Q: The target is a DUF3455 domain-containing protein from Burkholderiaceae.

Target sequence: MHESAQPDRNPPLSAPGLAQGRNRRRVTLRLRLATALASLASAIAADAAPPPSNLIPKNAEQAFATTAAGLQIYSCEYDGNHRIAWVFQHPEATLYDASGVAVIRHGAGPSWEAQDGSRIVGEKIADAPSPNAGSIPQLLLSTRATANGSLASVRYVQRLDTMGGAAPATPCSAEHQVGSSPYYAHYVFWK

Starting minibinder sequence: MSVFNSPFERALQKTMIMFIKIGNPDIDQFREVQRKLEEERSSLTKDEKIERMERYYAEFAAKQ

The two are predicted to dock like this:
């Protein structure tokens, strides 16, 4: 029905702050120096902050993760106040595995289609600010299969660690003008 | 195992940060770069994929 959640709606760009992937032993800092040492080691080992807790699906297991590069596609349309603005239309992205193999195409729906023709379509159920200022939000989507194959048992997709993708900063000037906004994200698939 | 922080992912992220700063690149040219990289991926080593991605995207960015 509609595509991936377009953010400009809800969470203004509140800074997400530091999200630590590990627990919080901060409360013991006053008396326990060992806790501080463990915190330091943890920070060095972390590759990325853990996803916001509201984006972690319940009763599901992570199946695989991908790195995405592509475009958020916008069109120039009048709003209800006679102003022209960029309106989000759909993503257009390629998702890669760790070896750099293009494994999934991501498009309108939002949809994800694998090389074997399997296809899922998502519906946003939660969002959180990006850790990167000015970027589209992180998302949790529930999914359903529309074609059988390797994606058919996927029930959730996360969009994480988003960079870019917000409406082009240069205003549009002609109705139906098409614009694009590059973005990068991790997409994690859950079964 | 993890896709995070692979050499390919780091190169892709660096490339995409450059395009994000450009904002609104030519869509057809962006698609062409992706198509070329996809067509070449099965015949290239991991290091060659990274070199081609960085080169093709840098050339495209210079044209914007």
């Amino acid at each position: 029905m509609h595509e991936s959640a377009q953010p400009d709606r809800n969470p203004p760009l509140s800074a997400p702050g530091l999200a630590q992937g590990r627990n919080r032993r901060r409360v013991t800092l006053r008396l326990r120096l060992a806790t501080a040492l463990a915190s330091l080691a943890s920070a060095i080992a972390a590759d990325a902050a853990p996803p916001p807790s509201n984006l972690i699906p319940k009763n599901a297991e992570q199946a695989f993760a991908t790195t995405a590069a592509g475009l958020q596609i916008y069109s120039c349309e009048y709003d209800g106040n006679h102003r022209i603005a960029w309106v989000f239309q759909h993503p257009e992205a390629t998702l890669y595995d760790a070896s750099g193999v293009a494994v999934i195409r991501h498009g309108a729906g939002p949809s994800w289609e694998a090389q074997d023709g399997s296809r899922i379509v998502g519906e946003k159920i939660a969002d959180a600010p990006s850790p990167n200022a000015g970027s589209i939000p992180q998302l949790l989507l529930s999914t359903r299969a529309t074609a059988n194959g390797s994606l058919a048992s996927v029930r959730y997709v996360q969009r994480l660690d988003t960079m870019g993708g917000a409406a082009p900063a240069t205003p549009c000037s002609a109705e139906h003008q098409v614009g694009s906004s590059p973005y990068y994200a991790h997409y994690v698939f859950w079964k | 195992m993890s896709v995070f922080n692979s050499p390919f992912e780091r190169a892709l992220q660096k490339t995409m940060i450059m395009f994000i700063k450009i904002g609104n690149p030519d869509i057809d040219q962006f698609r062409e770069v992706q198509r070329k990289l996809e067509e070449e991926r099965s015949s290239l080593t991991k290091d060659e994929k990274i070199e081609r991605m960085e080169r093709y995207y840098a050339e495209f960015a210079a044209k914007q």

A: All structures and binding outcomes here are computed by a model, not measured.

Q: The first design changes the binder's valine 3 to tyrosine, asparagine 24 to arginine, phenylalanine 30 to histidine and arginine 31 to lysine. In the loops, Val3 touches target Ala65, Thr66, Asp97 and Ala98, while Asn24 meets target Pro168 and hydrogen-bonds to Ser180. In helix 2, Phe30 covers target Gly70 and Leu71, and Arg31 salt-bridges target Glu92. Would these mutations hurt binding?

A: Yes, they're predicted to hurt badly. The binder shifts, Tyr3 keeps only target Ala65, His30 keeps only target Leu71, and the Ser180 bonds and salt bridge disappear. Several footholds probably weaken together, so no single mutation takes the blame.

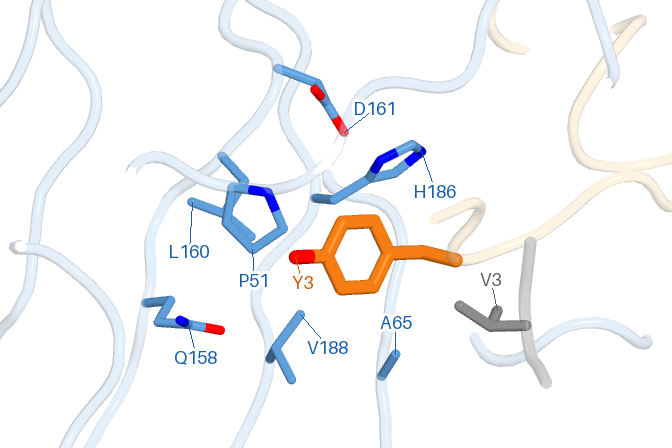
Valine 3 to tyrosine, with the old binder overlaid on the new pose: old side chain gray, new orange, and target residues, including Ala65 and His186, blue. Dashes in these pictures mark polar contacts in a single prediction; some don't hold up in repeat predictions, and the text doesn't count them.

Q: Binder Ala58, in helix 3, has no steady target contact. Would ordering alanine 58 to threonine give me a better binder?

A: No, an equivalent one is expected. The pose shifts, but threonine also makes no lasting contact, which probably explains the indifference.

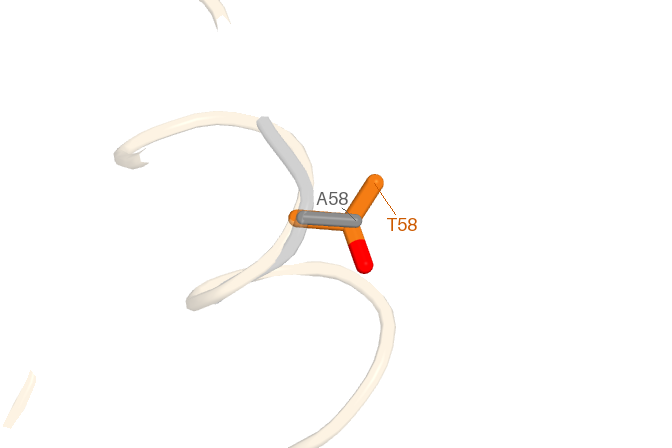
Alanine 58 to threonine, with no target residue near enough to draw.

Q: The binder's loop residue Pro25 rests against target Pro182, and its backbone hydrogen-bonds to target Ser180. With proline 25 to serine, which way would binding move?

A: Downward, the model predicts. Serine only grazes those residues. A small, polar, more flexible residue may replace the nonpolar ring poorly.

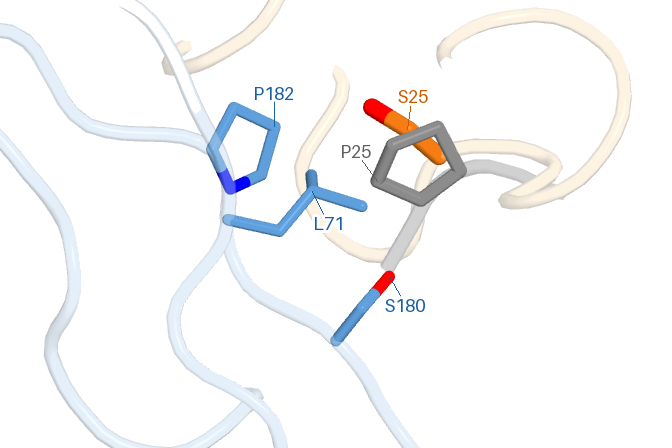
Proline 25 to serine, beside target Leu71, Ser180 and Pro182.

Q: Take glutamate 9 to glutamine, proline 25 to tyrosine, isoleucine 27 to methionine and arginine 31 to tyrosine. Besides the Pro25 and Arg31 contacts, this involves Glu9 in helix 1, hydrogen-bonded to target Tyr184 and His186, and Ile27 in helix 2, against target Leu71, Ile73 and Ser180. Is this binder less effective?

A: Yes, it's predicted to be. In a shifted pose, Gln9 bonds to target Thr67 instead, Tyr25 loses target Ser180, and Met27 merely brushes target Leu71. Tyr31 hydrogen-bonds to target Glu92 but cannot pair charges. Looser packing around binder positions 25 and 27 may contribute.

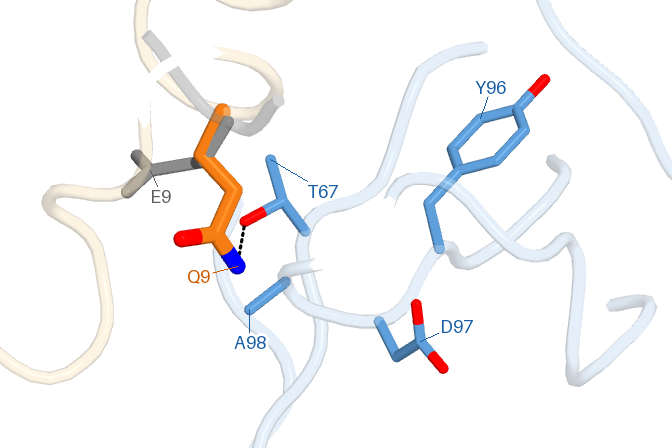
Glutamate 9 to glutamine near target Thr67 and Ala98, with the old binder overlaid on the new pose.

Q: Valine 3 to lysine alone replaces the side chain lying against target Ala65, Thr66, Asp97 and Ala98. True or false: it binds less tightly than the starting design.

A: False; it's predicted to bind more tightly, and becomes the best design so far. Lys3 has no steady contact, and the binder shifts so that its Glu9 bonds to target Thr67 in place of Tyr184 and His186. These contacts don't readily explain the gain.

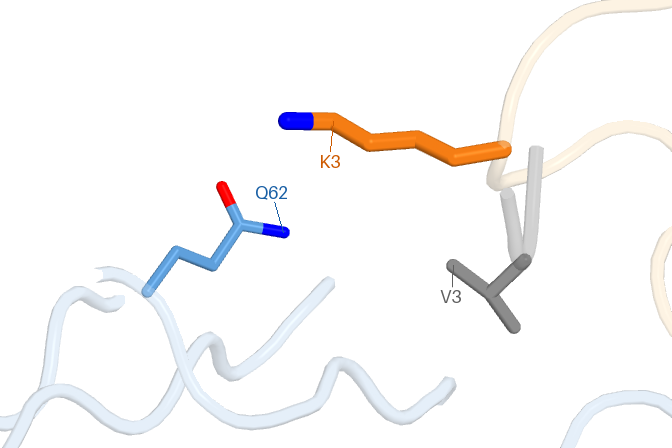
Valine 3 to lysine near target Gln62, with the old binder overlaid on the new pose.

Q: Now consider phenylalanine 8 to leucine, isoleucine 20 to leucine, isoleucine 27 to asparagine and phenylalanine 30 to glutamate. In helix 1, Phe8 touches target Tyr96 and Gly100, and Ile20 touches target Met163, Gly164, Pro182 and Tyr183. Ile27 and Phe30 share target Leu71. Would this hurt binding?

A: Yes, a large loss is predicted, with no reliable pose to inspect. Polar side chains plausibly suit the greasy patch around target Leu71 poorly, though that cause isn't isolated.

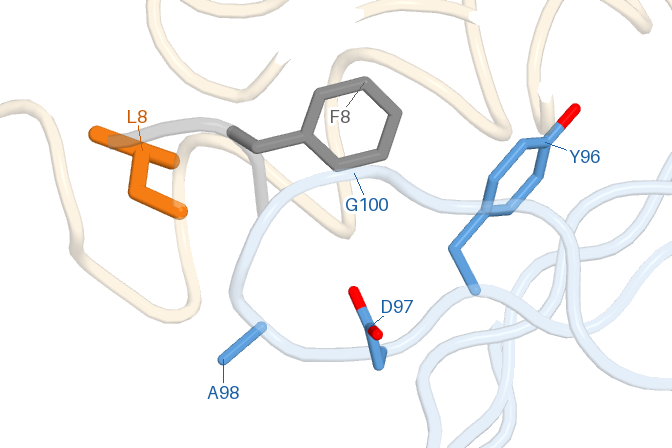
Phenylalanine 8 to leucine near target Tyr96 and Gly100, with the variant overlaid on the earlier pose.

Q: Binder Phe19, in helix 1, leans on target Pro182, while Lys46, in helix 3, grazes target Ser99. Would phenylalanine 19 to leucine with lysine 46 to aspartate give me a better binder?

A: Yes, a better one is predicted, and both mutations carry forward alongside Lys3. Each keeps its predecessor's contact. Elsewhere, binder Phe8 and Lys49 engage target Ser99, while binder Asn24 loses its backbone-to-backbone bond with target Ser180. Closer seating against the Ser99 loop may help, but neither mutation can be credited alone.

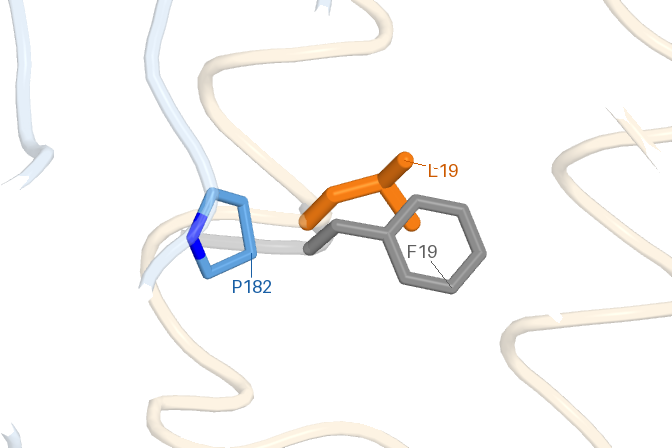
Phenylalanine 19 to leucine, beside target Pro182.

Q: Binder Glu9 now hydrogen-bonds to target Thr67 and touches Ala98. If the best design so far acquires glutamate 9 to aspartate, where does binding go?

A: Probably nowhere; the prediction stays flat. The shorter acid bonds to target Thr67, Tyr184 and His186, while binder Phe8 loses target Ser99. Extra hydrogen bonds may only repay the cost of displacing water.

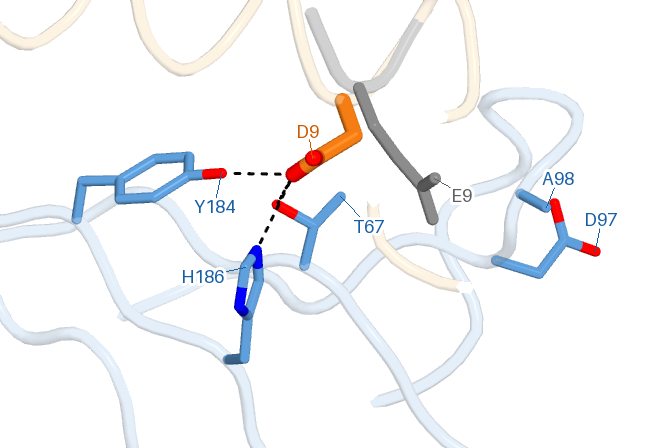
Glutamate 9 to aspartate, among target Thr67, Tyr184 and His186.

Q: Next come phenylalanine 8 to serine, leucine 12 to histidine, isoleucine 17 to methionine and lysine 49 to leucine. In helix 1, Phe8 meets target Tyr96, Ser99 and Gly100; Leu12 meets target Thr67, Ala69 and Tyr96; and Ile17 meets target Met163. Lys49, in helix 3, bonds to target Ser99's backbone. Does this make the binder less effective?

A: No, it's modelled as about equally effective. The pose shifts, with Ser8 bonding to the target backbone at Ala98 and Gly100, and His12 touching target Ala69, Tyr96 and Tyr184. Met17 keeps target Met163, while Leu49 loses the bond. New polar contacts may offset lost packing.

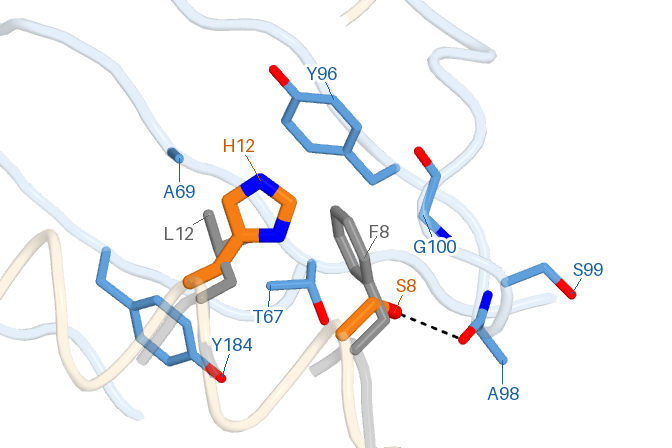
Leucine 12 to histidine and phenylalanine 8 to serine, near target Ala69, Tyr96 and Gly100.

Q: Consider leucine 19 to alanine, glycine 23 to tyrosine, leucine 37 to lysine and glutamate 38 to methionine. Leu19 touches target Pro182, and loop residue Gly23 skims target Ser180 through Pro182. In helix 2, Leu37 grazes target Tyr96, while Glu38 hydrogen-bonds to target Thr94 and salt-bridges Arg105. True or false: this design binds less tightly.

A: True, far less tightly in the prediction. No dependable pose emerges, so the cause is uncertain. Tyrosine might strain a turn suited to glycine, or alanine might be too short to cover target Pro182.

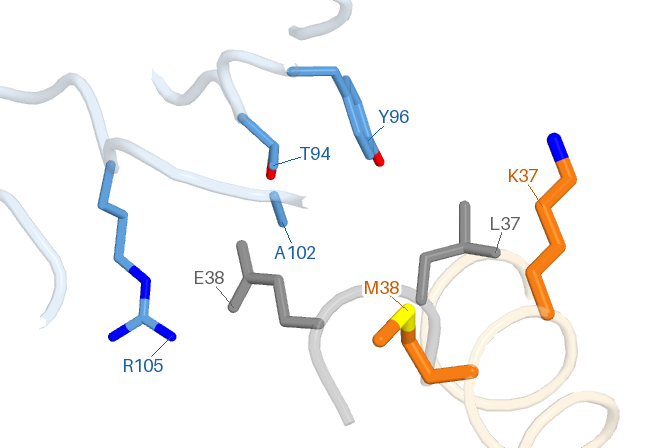
Glutamate 38 to methionine and leucine 37 to lysine near target Thr94, Tyr96 and Arg105, with the variant overlaid on the earlier pose.

Q: What about phenylalanine 8 to leucine, isoleucine 20 to arginine, proline 25 to serine and lysine 49 to aspartate? Phe8 and Lys49 contact the target's Ser99 loop, while Ile20 and Pro25 both meet target Pro182. Would these hurt?

A: Yes, they're expected to hurt greatly, and the binder can't be placed with confidence. Ser25 is already unfavorable alone, and arginine may add a costly charge beside target Met163 and Pro182.

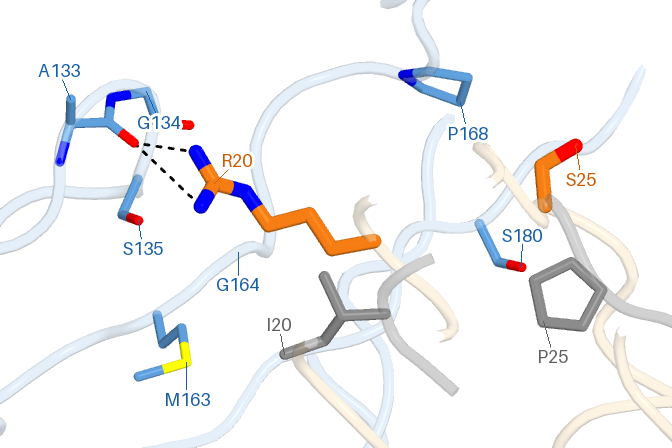
Isoleucine 20 to arginine and proline 25 to serine, near target Met163, Gly164 and Ser180.

Q: Binder Leu12 sits among target Thr67, Ala69 and Tyr96. Would ordering leucine 12 to phenylalanine improve on the best design so far?

A: No, it's predicted to bind worse. The ring touches the same residues, but the binder shifts. Its Glu9 regains bonds to target Tyr184 and His186, while its Ser6 and Phe8 lose target Ala98 and Ser99, respectively. The added bulk may lever it off that loop.

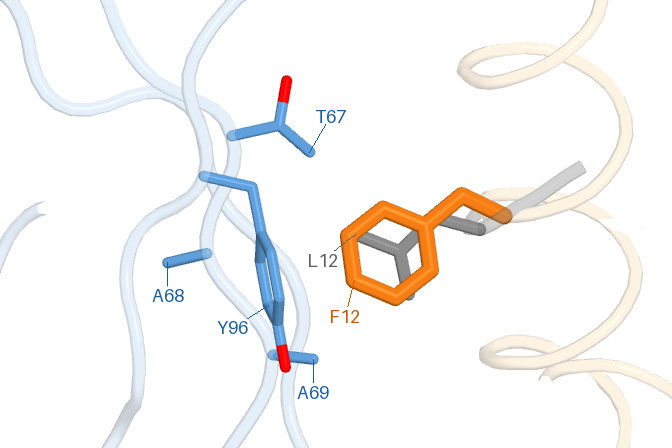
Leucine 12 to phenylalanine, among target Thr67, Ala69 and Tyr96.

Q: Suppose the binder acquires phenylalanine 4 to serine, methionine 16 to isoleucine, leucine 19 to tryptophan and glutamate 38 to leucine. Loop residue Phe4 touches target Ala65 and His186; Met16, in helix 1, touches target Ala69, Pro182 and Tyr184; Leu19 shares Pro182; and Glu38 pairs with target Thr94 and Arg105. Which way does binding move?

A: Downward, by prediction. The pose shifts and Ser4 loses contact. Trp19 keeps target Pro182, Ile16 trades it for target Tyr183, and Leu38 touches target Ala102 and Arg105 without polar bonds. Lost packing at binder positions 4 and 16 is one possible cause.

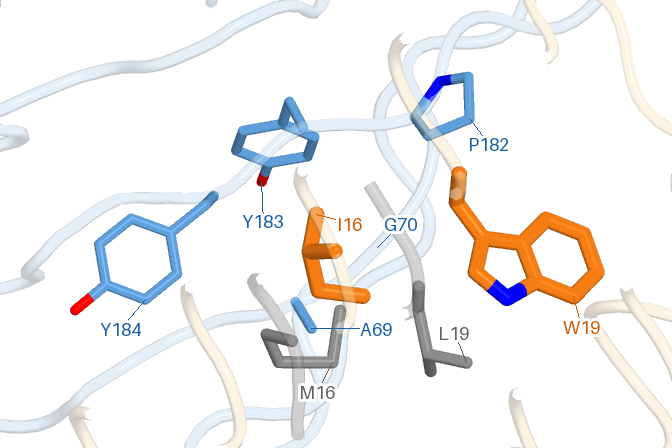
Methionine 16 to isoleucine and leucine 19 to tryptophan, near target Ala69, Pro182 and Tyr184.

Q: Another design combines phenylalanine 4 to histidine, glutamine 13 to lysine, proline 25 to valine and tyrosine 56 to arginine. Phe4 meets target Ala65 and His186; Gln13, in helix 1, meets target Met163 and Tyr184; Pro25 meets target Ser180 and Pro182; and Tyr56, in helix 3, has no steady partner. Is it less effective?

A: No, it's computed to be about as effective, despite a shift. His4 retains target His186, Lys13 keeps glutamine's partners, and Arg56 stays clear. Val25 loses the Ser180 bond but, unlike serine, holds target Pro182, suggesting that nonpolar contact matters more. Binder Glu38 also loses its partners, so they may be dispensable.

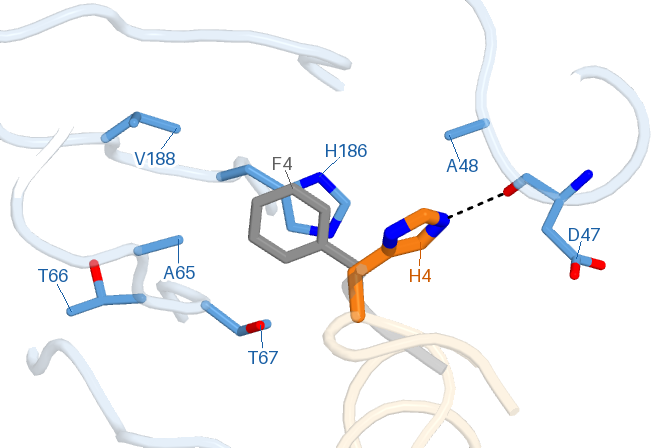
Phenylalanine 4 to histidine, near target Ala65, His186 and Val188.

Q: Binder Asn24 touches target Pro168 and bonds to Ser180's backbone. True or false: asparagine 24 to histidine loosens binding.

A: False; predicted binding is roughly equal. Histidine gives up the bond but lies against target Pro168 and Gly179, which may compensate.

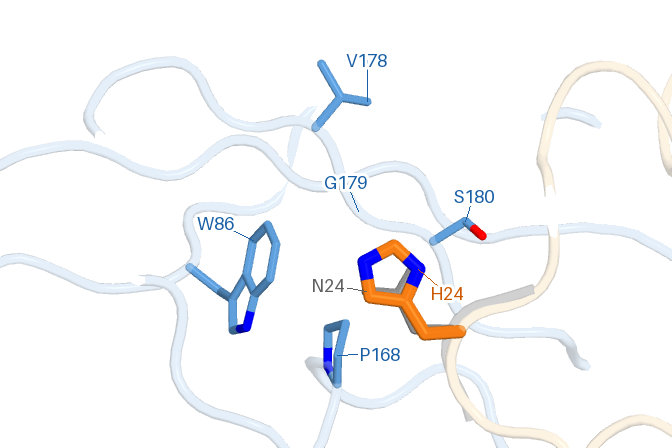
Asparagine 24 to histidine, near target Pro168, Gly179 and Ser180.

Q: Binder Arg31 salt-bridges target Glu92. Would arginine 31 to methionine hurt?

A: No, the model suggests no real effect. Methionine still rests against Glu92, so the charge pairing seems to offer little beyond what a long neutral side chain supplies.

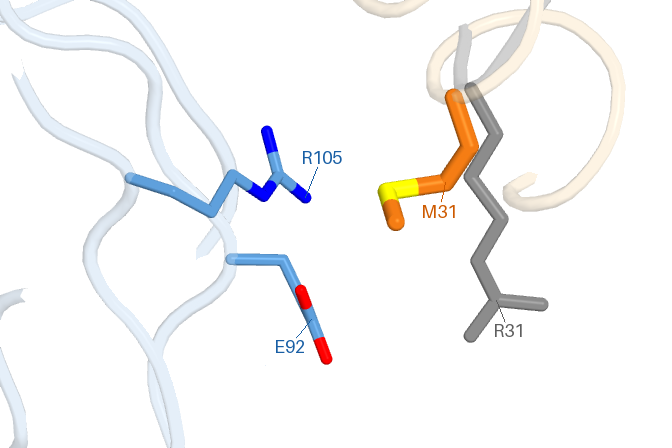
Arginine 31 to methionine, near target Glu92 and Arg105.

Q: Take lysine 3 to valine, glutamate 9 to serine, glutamate 38 to aspartate and lysine 49 to histidine. Lys3 brushes target Gln62, Glu9 bonds to target Thr67, Glu38 to target Thr94 and Arg105, and Lys49 to target Ser99. Would ordering this give me a better binder?

A: Yes, a better one is predicted, and all these mutations are kept. Val3 recovers its original contacts, Ser9 bonds to target Thr67, and Asp38 only skims the target. His49 and binder Arg41 bond to the target backbone at Gly100 and Ser99, respectively. A better fit along that loop may explain the gain, though no mutation is isolated.

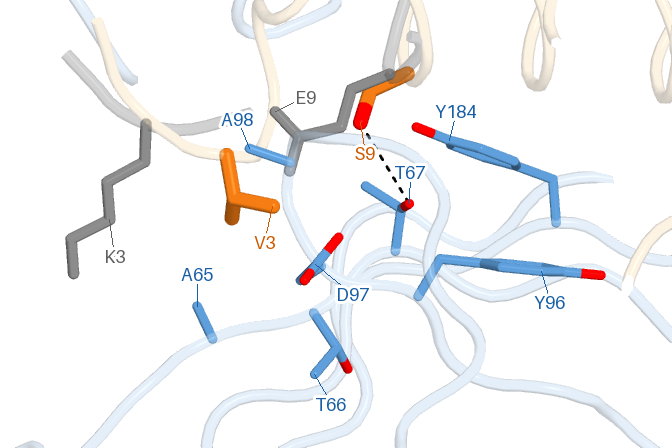
Glutamate 9 to serine and lysine 3 to valine, near target Ala65, Thr67 and Ala98.

Q: Which design is best overall?

A: That last one, predicted to bind far better than the start. It carries Ser9, Leu19, Asp38, Asp46 and His49, with Val3 restored.

Final sequence: MSVFNSPFSRALQKTMIMLIKIGNPDIDQFREVQRKLDEERSSLTDDEHIERMERYYAEFAAKQ

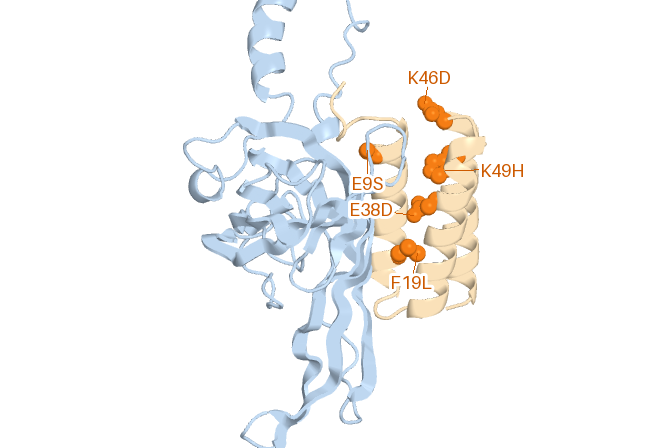
The final complex, with the target pale blue, the binder pale orange and side chains that differ from the start as orange spheres.

Q: What does this target want from a binder?

A: The predictions favor a largely nonpolar face across the target's strands. Binder Leu12, Met16, Leu19 and Ile20 cover target Ala69, Tyr96, Met163, Pro182 and Tyr184, while binder Ile27 and Phe30 cover target Leu71. Binder position 25 suits a compact nonpolar residue, proline or perhaps valine.

At the edges, they favor a hydrogen-bonding residue at binder position 9 for target Thr67, and backbone bonds from binder Ser6, Arg41 and His49 to the target's Ala98 to Gly100 loop. Salt bridges from binder positions 31 and 38 appear optional, and the preference at position 3 may depend on context.

They disfavor phenylalanine at binder position 12 and serine at 25. Polar or charged residues at 20, 27 and 30 also look risky, although that evidence comes only from combined mutations.